# Editing a nanobody against an acyl-CoA synthetase

Target, an acyl-CoA synthetase from Actinomycetota: MHPGRHGGGSHQPGHPPLLRGDRAAARRGIGRALPGVEVRLAEDGEVLVRGGNVSPGYFRDPERTAETIDPDGWLQTGDIGTLDEDGYLTIIDRKKELLITAGGKNVSPANLEGLLKQHPLIGQACVVGDRRPYVAALIVLDAEVAPTWAQHNGLRFSSLADFSREPRVHAEIQQAVDDVNQRVSQVERVKRFVILPDEWTLDGEELTPTLKLKRRVIYQKYGEEIDRLYAPAGG

Starting nanobody (both chains are numbered sequentially): QLQLVESGGGLVQAGGSMRLSCAASRNIIFYYLGWHRQAPGKQRELVAKIKSEFPVYADSVKGRFTISRDNTKNTVYLQMNSLKVEDTAVYYCAARDLPTNELYWGQGTQVTVSS

Here is the predicted structure of the unmutated complex.
């Protein structure tokens, strides 16, 4: 791909351009705008594109057919992204897959969950914080790793529920969260977490058949646990 | 779209060794990598998996098999030692995308252990 740098004639200052790549590329940065394509960011960070050869089908989304090109010719892509001063584009996530904190900041739950799950004990993570003052997480231990990890660390393992309450496990997860927090922006930092006693399997409600999180189900099922993550510290 | 290609399978005598490789089409640091196997007439089963340098093995292969990965080559390996006839199976490379939980499989490579 030959990089094309568009002159700034159609761009507003402070609305850097973004071009959507495939979904896998969004987590690794993707590149510069194509020649003949104008890219900018909306106030909420949504990627907007304009150009004679830009097709709505290029930005496939189950809900895309209802989205229109605005009267000024801008296609709403449904992706949230950032651009640096050189026009290098990074897609954060789909707009509908983000949470928005009480401070109005966009956070990608999947990105944080992926970083957390790099730790061997973390089988699943569900990041929460939509319309809340900070980001928090529900942690589910890896049921296949936990017995081996316990043996490796001189701990007894009787059940996942008991192990989820083990202070050494809590300290280990705290360290994992601290490590992730060093690699993300201030607004993305996980301030609180809870280790759930449950296992999330395909037989349960929390995962789709393709192992994706059913976030609405999780939020409803664990509403009390989530609320406790935002309770005042004195209580 | 992650693609996984296994190699290294074949015929080996009982007691022998074999190394399987799985080349990934993308950076593997964001995936939980593993090996599964399926013997004729049996269900596919986990053999080994690894993330963050922490391997987990099925009881039937502990001490005989070693999983490892090379992030610079986007490759995961399974070193199989002290092979037994019951290790005969098609071996599949698997990768779970950590952000999305999406699961990817290779096409499999046959390992046959003869007595």
């Amino acid at each position: 791909m030959h990089p094309g740098r568009h002159g700034g004639g159609s761009h507003q200052p402070g609305h850097p351009p973004l071009l959507r790549g495939d979904r896998a590329a969004a987590r690794r940065g993707i590149g510069r705008a194509l020649p003949g394509v104008e890219v900018r960011l909306a106030e909420d960070g949504e990627v907007l594109v304009r150009g004679g050869n830009v097709s709505p089908g290029y930005f496939r989304d189950p809900e895309r057919t209802a989205e229109t090109i605005d009267p000024d010719g801008w296609l709403q892509t449904g992706d949230i992204g950032t651009l640096d001063e050189d026009g290098y584009l990074t897609i954060i996530d789909r707009k509908k897959e983000l949470l928005i904190t009480a401070g109005g900041k966009n956070v990608s739950p999947a990105n944080l969950e992926g970083l957390l799950k790099q730790h061997p004990l973390i089988g699943q993570a569900c990041v929460v914080g939509d319309r809340r003052p900070y980001v928090a997480a529900l942690i589910v231990l890896d049921a296949e790793v936990a017995p081996t990890w316990a043996q490796h660390n001189g701990l007894r393992f009787s059940s996942l529920a008991d192990f989820s309450r083990e202070p050494r496990v809590h300290a280990e997860i705290q360290q994992a969260v601290d490590d992730v927090n060093q690699r993300v922006s201030q607004v993305e930092r996980v301030k609180r977490f809870v280790i759930l006693p449950d296992e999330w399997t395909l037989d349960g409600e929390e995962l789709t058949p393709t192992l994706k999180l059913k976030r609405r189900v999780i939020y409803q099922k664990y509403g009390e646990e989530i609320d406790r993550l935002y309770a005042p510290a004195g209580g | 779209q992650l693609q996984l290609v296994e190699s290294g399978g074949g015929l080996v005598q009982a007691g022998g060794s074999m190394r399987l490789s799985c080349a990934a089409s993308r950076n593997i640091i964001f995936y939980y990598l593993g090996w599964h196997r399926q013997a004729p007439g049996k269900q596919r089963e986990l053999v080994a998996k690894i993330k963050s340098e922490f391997p987990v093995y099925a009881d039937s292969v502990k001490g005989r098999f070693t999983i490892s990965r090379d992030n610079t080559k986007n490759t995961v390996y399974l070193q199989m030692n002290s092979l037994k006839v019951e290790d005969t199976a098609v071996y599949y490379c698997a990768a779970r995308d950590l952000p999305t939980n999406e699961l990817y499989w290779g096409q499999g490579t046959q390992v046959t252990v003869s007595s």

Every structure and binding outcome here comes from prediction, not measurement.

## N101E

The starting nanobody is the first baseline. Glutamate replaces its CDR3 Asn101, which hydrogen-bonds to target Lys117, Gln124 and the backbone of Leu211, and also rests against that leucine. Predicted affinity falls sharply.

Glu101 keeps touching Leu211 and forms a salt bridge with Lys117, but the bonds to Gln124 and the backbone disappear as the nanobody shifts. A carboxylate cannot donate hydrogen bonds as an amide can, which probably costs more than the charge pair returns.

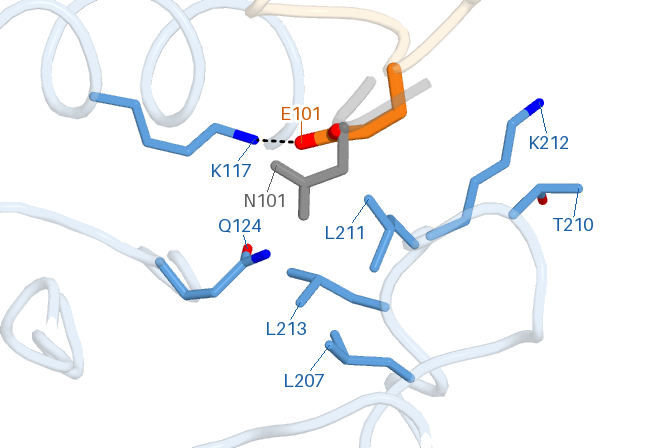
N101E near target Lys117, Gln124 and Leu211, with the old side chain gray, the new one orange and target residues blue. In every panel, a dashed line is a polar contact in that particular model; only those that persist from model to model count as bonds in the text.

## V56Y + N101R

Tyrosine replaces CDR2 Val56, which touches target Val145, while arginine replaces the hydrogen-bonding Asn101. The variant scores far below the baseline.

No reliable binding arrangement emerges. Either larger side chain could crowd the interface, and their effects cannot be separated.

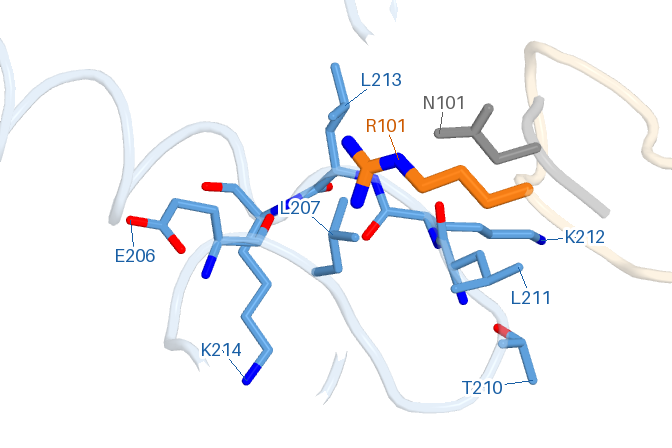
N101R laid onto the baseline pose, near target Thr210, Leu211 and Lys212.

## K49R

Lys49 in CDR2, which forms salt bridges with target Asp142 and Glu144, becomes arginine. The edit is predicted to impair binding.

Arg49 pairs only with Glu144, and in the shifted pose binder Ser52 loses its hydrogen bond to the target Gln118 backbone. Since the charge is unchanged, lysine's smaller tip probably fits the two acids better.

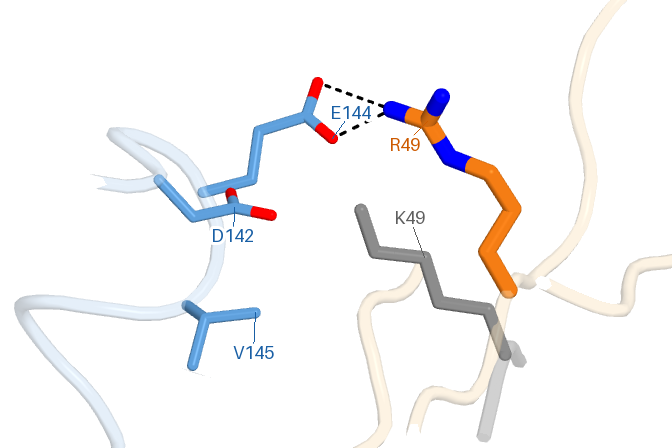
K49R beside target Asp142, Glu144 and Val145.

## F54I

Isoleucine replaces CDR2 Phe54, whose ring lies against target Pro120 and the helix residues Val145, Thr148 and Trp149. Predicted affinity is much lower.

The complex is too uncertain to assign new contacts. Isoleucine is hydrophobic too, but its short, branched chain probably cannot cover the same patch.

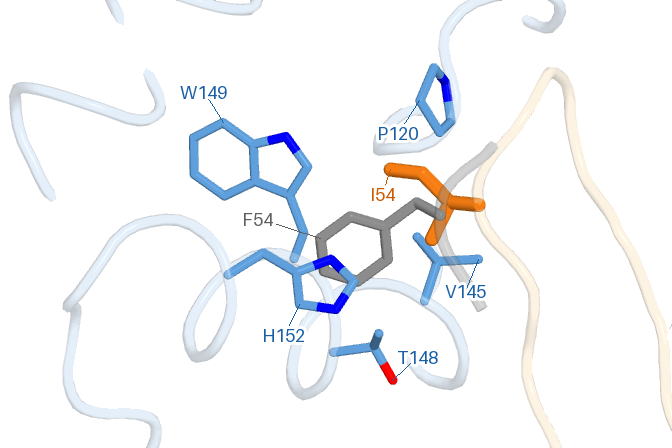
F54I among target Pro120, Val145, Thr148 and Trp149.

## L98K + P99T

In CDR3, Leu98 becomes lysine and Pro99 becomes threonine. Both original residues touch target Gly114, and Leu98 also contacts Lys117 and Gln118 on that helix, with a hydrogen bond from its backbone to Lys117. Together the edits are predicted to impair binding severely.

The nanobody has no dependable placement. A positive charge near Lys117 or the loss of proline's rigidity could be responsible.

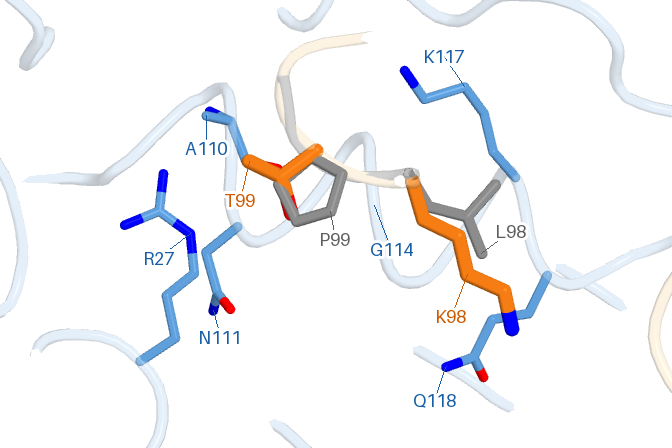
L98K + P99T laid onto the baseline pose, near target Gly114, Lys117 and Gln118.

## K51N

Asparagine replaces CDR2 Lys51, which hydrogen-bonds to the target backbone at Lys117, His119 and Ile122 and lies along Lys117, Gln118 and Pro120. Predicted affinity falls steeply.

No clear pose is found. Lysine's amine can serve several backbone carbonyls at a helix end, and asparagine likely lacks the reach and charge to do so.

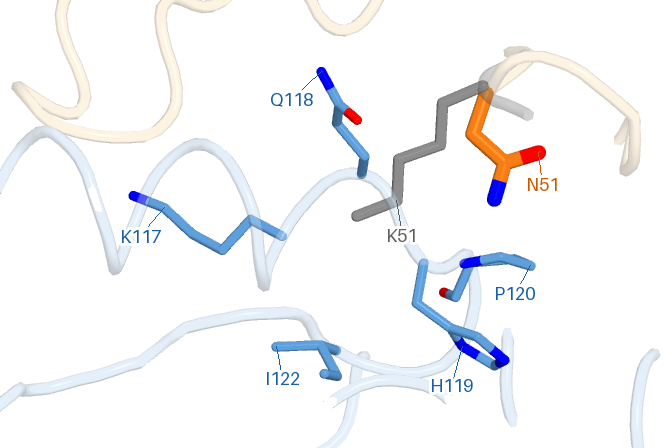
K51N laid onto the baseline pose, near target Lys117, His119 and Ile122.

## N101F

Binder Asn101, the partner of target Lys117, Gln124 and Leu211, now becomes phenylalanine. This variant scores far below the baseline.

Its contacts cannot be read with confidence, but the ring has none of the amide's bonding groups. Together with N101E, this suggests that the site prefers a compact donor and acceptor.

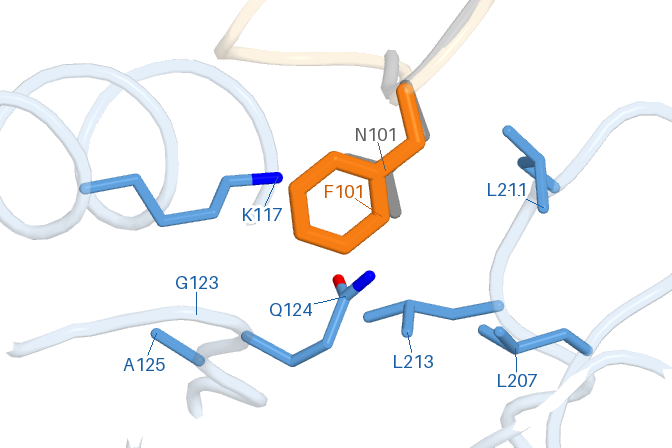
N101F laid onto the baseline pose, near target Lys117, Gln124 and Leu211.

## K51Y

Tyrosine takes the place of binder Lys51, which bonds to the target backbone around His119. Predicted affinity is far lower.

The binding mode is unresolved. Tyrosine is longer than asparagine but also neutral, so both results point toward a need for a slender, positively charged side chain.

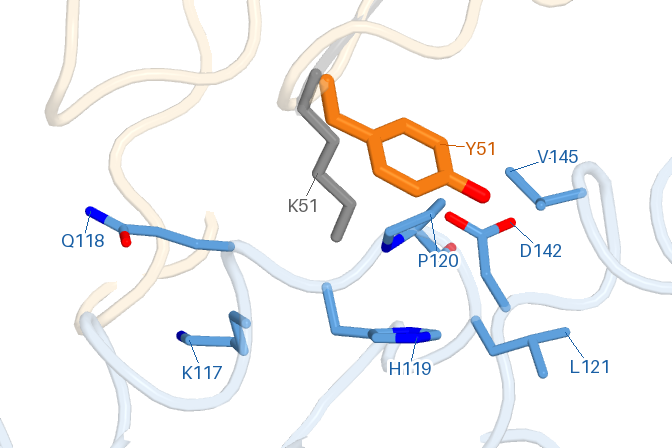
K51Y laid onto the baseline pose, near target Lys117, His119 and Pro120.

## R26I + L98E

CDR1 Arg26, close to the similarly charged target Arg28, becomes isoleucine. Binder Leu98, lying against the target helix at Gly114, becomes glutamate. The pair scores far below the baseline.

No trustworthy pose results. Putting a charge at position 98 may outweigh any relief of repulsion, although no variant changes Leu98 alone.

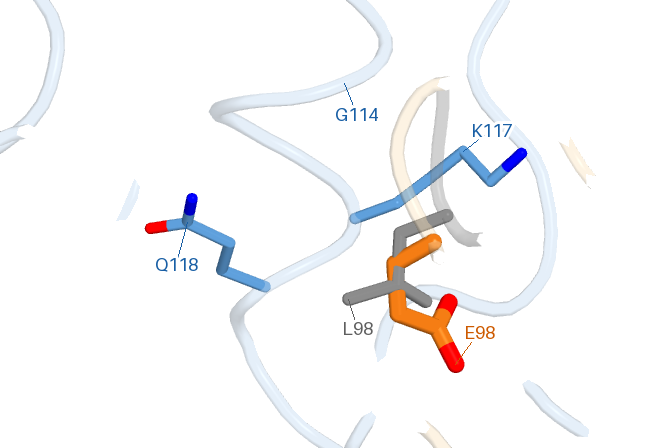
L98E beside target Gly114, Lys117 and Gln118.

## F30M

Methionine replaces CDR1 Phe30, which only grazes target Gln118. Predicted affinity rises, and this variant becomes the baseline.

The pose adjusts, and Met30 settles against target Gly114, Leu115 and Gln118. Its flexible chain probably follows the helix surface more closely than a rigid ring can.

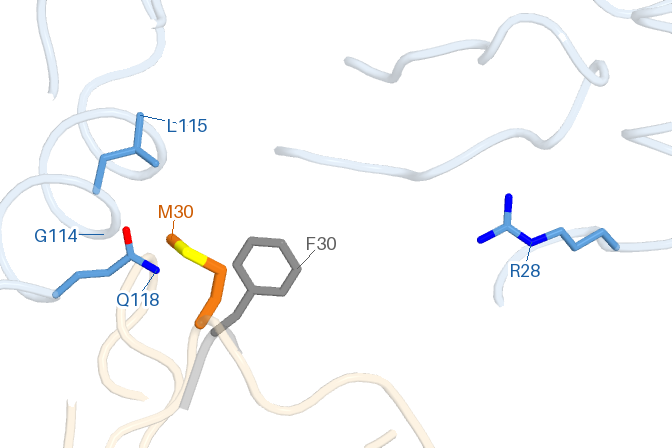
F30M beside target Gly114, Leu115 and Gln118.

## F54M

Binder Phe54, which in this baseline reaches target His152 as well as Pro120, Val145, Thr148 and Trp149, becomes methionine. The variant scores below the baseline.

In a shifted pose, Met54 retains only Pro120 and Val145. As with isoleucine, a hydrophobic chain seems unable to stand in for a broad aromatic face.

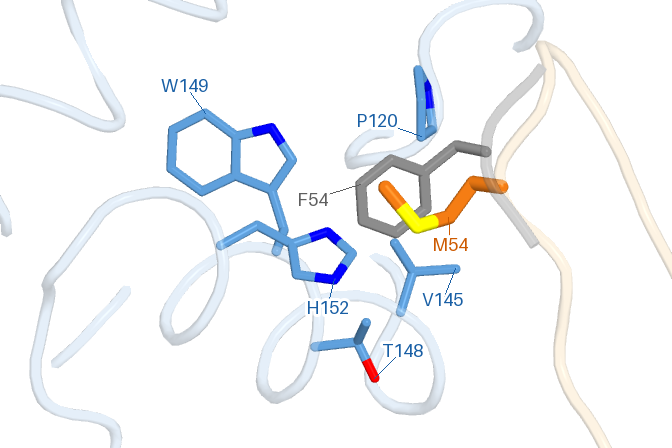
F54M among target Pro120, Val145, Thr148, Trp149 and His152.

## K49Y

Tyrosine replaces binder Lys49, the salt-bridge partner of target Asp142 and Glu144. Predicted affinity falls.

Tyr49 merely brushes Glu144. The nanobody moves, and its Lys51 pairs with Asp142 while giving up bonds to the target backbone at Lys117 and His119. The acids appear to draw in a substitute lysine at the expense of its usual contacts.

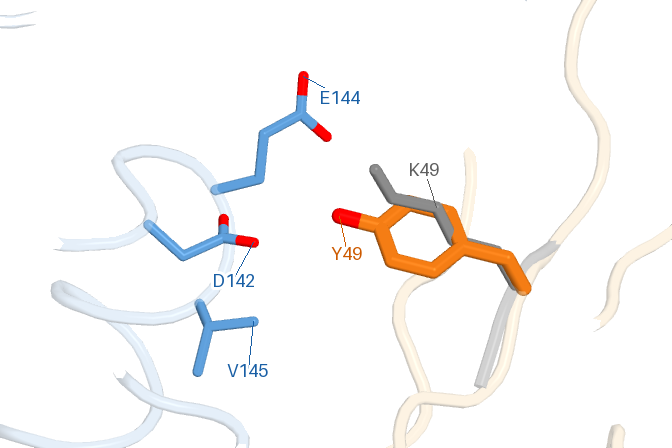
K49Y near target Asp142 and Glu144, with the old binder laid onto the new pose.

## P99L

Binder Pro99, now resting on target Ala110 and Gly114, becomes leucine. The edit is predicted to impair binding greatly.

The modelled complex is unreliable. Proline may both shape CDR3 and fit closely over these small helix residues, where leucine would need more room.

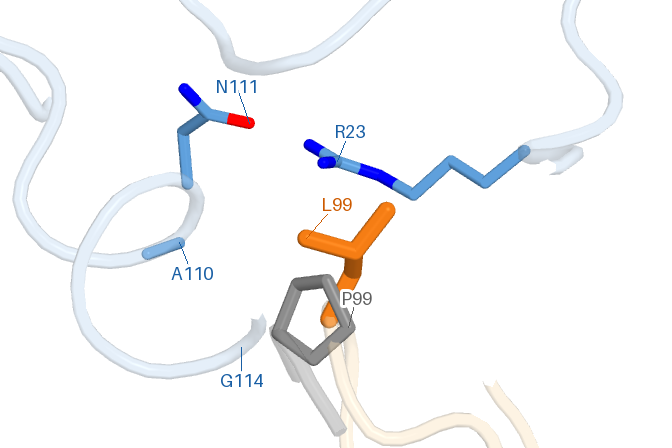
P99L beside target Ala110, Asn111 and Gly114.

## S52T

Threonine replaces CDR2 Ser52, which hydrogen-bonds to the backbone of target Gln118 and touches Pro120. Predicted affinity is about the same, and the baseline keeps serine.

Thr52 loses both interactions in a shifted pose and leans on Gln118 instead. The new contact may roughly offset the losses.

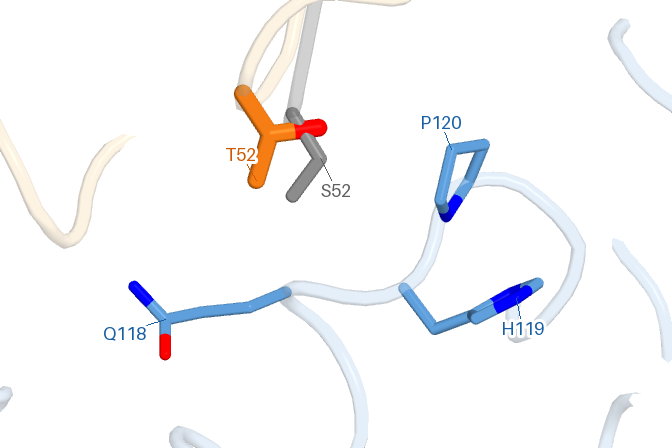
S52T beside target Gln118, His119 and Pro120.

## E53D + L103I

CDR2 Glu53 becomes aspartate and CDR3 Leu103 becomes isoleucine. Neither original residue contacts the target consistently. The variant scores above the baseline, and both edits are carried forward.

The new residues also lack steady contacts in this variant, so contacts do not explain the gain, and neither edit can be credited alone.

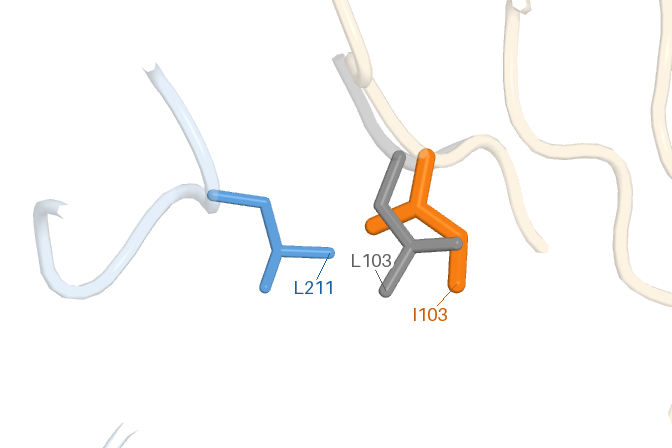
L103I near target Leu211.

## Y32F + F54V

Phenylalanine replaces CDR1 Tyr32, which lightly touches target Asp142 and Val145. Valine replaces binder Phe54 on the patch around target Trp149. Predicted affinity falls a long way.

No convincing pose emerges. The earlier edits at position 54 make the loss of that ring the likelier cause, though Y32F is not tested separately.

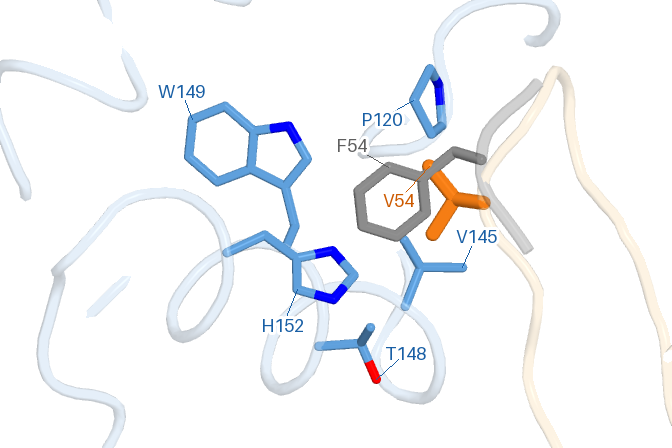
F54V among target Pro120, Val145, Trp149 and His152.

## Y32E

Binder Tyr32, at the fringe of target Asp142 and Val145, becomes glutamate. This edit is predicted to improve binding and joins the baseline.

Glu32 sits near the negatively charged Asp142, which would ordinarily be unfavorable. Its contacts therefore do not account for the improvement.

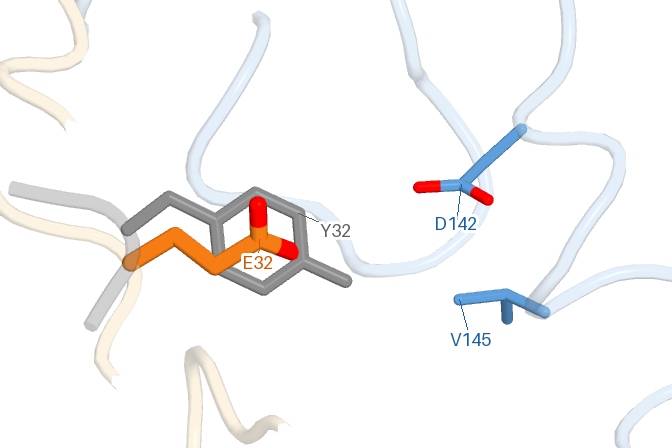
Y32E beside target Asp142 and Val145.

## The best design: F30M + Y32E + E53D + L103I

This design scores far above the starting nanobody, and its interface is predicted with confidence.

Final sequence: QLQLVESGGGLVQAGGSMRLSCAASRNIIMYELGWHRQAPGKQRELVAKIKSDFPVYADSVKGRFTISRDNTKNTVYLQMNSLKVEDTAVYYCAARDLPTNEIYWGQGTQVTVSS

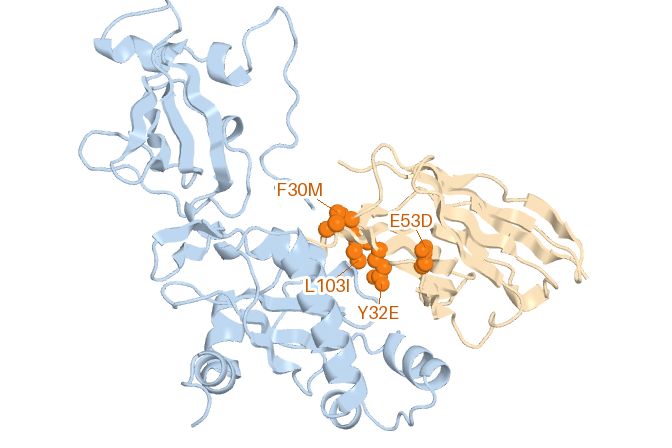
The final complex, with the target pale blue, the binder pale orange and the side chains that differ from the start as orange spheres.

## What this target wants from a binder

The predictions favor an interface carried by CDR2 and CDR3. In CDR2, that means lysine at 49 for target Asp142 and Glu144, lysine at 51 for the target backbone around Lys117 and Ile122, and phenylalanine at 54 for the patch around target Pro120 and Trp149. Binder position 52 accepts serine or threonine.

In CDR3, they favor Asn101 for its hydrogen bonds, with Pro99 and probably Leu98 against the target helix around Gly114. Flexible Met30 from CDR1 suits that same helix. Binder Glu32 and the Asp53 and Ile103 pair are also favored, for unclear reasons, although Ile103 does touch target Leu211 in the final model.

The predictions argue against replacing either lysine, trading the ring at 54 for a nonaromatic chain, putting leucine at 99, or adding bulk or charge at 101. Charge at 98 also looks risky, though that evidence comes only from paired edits.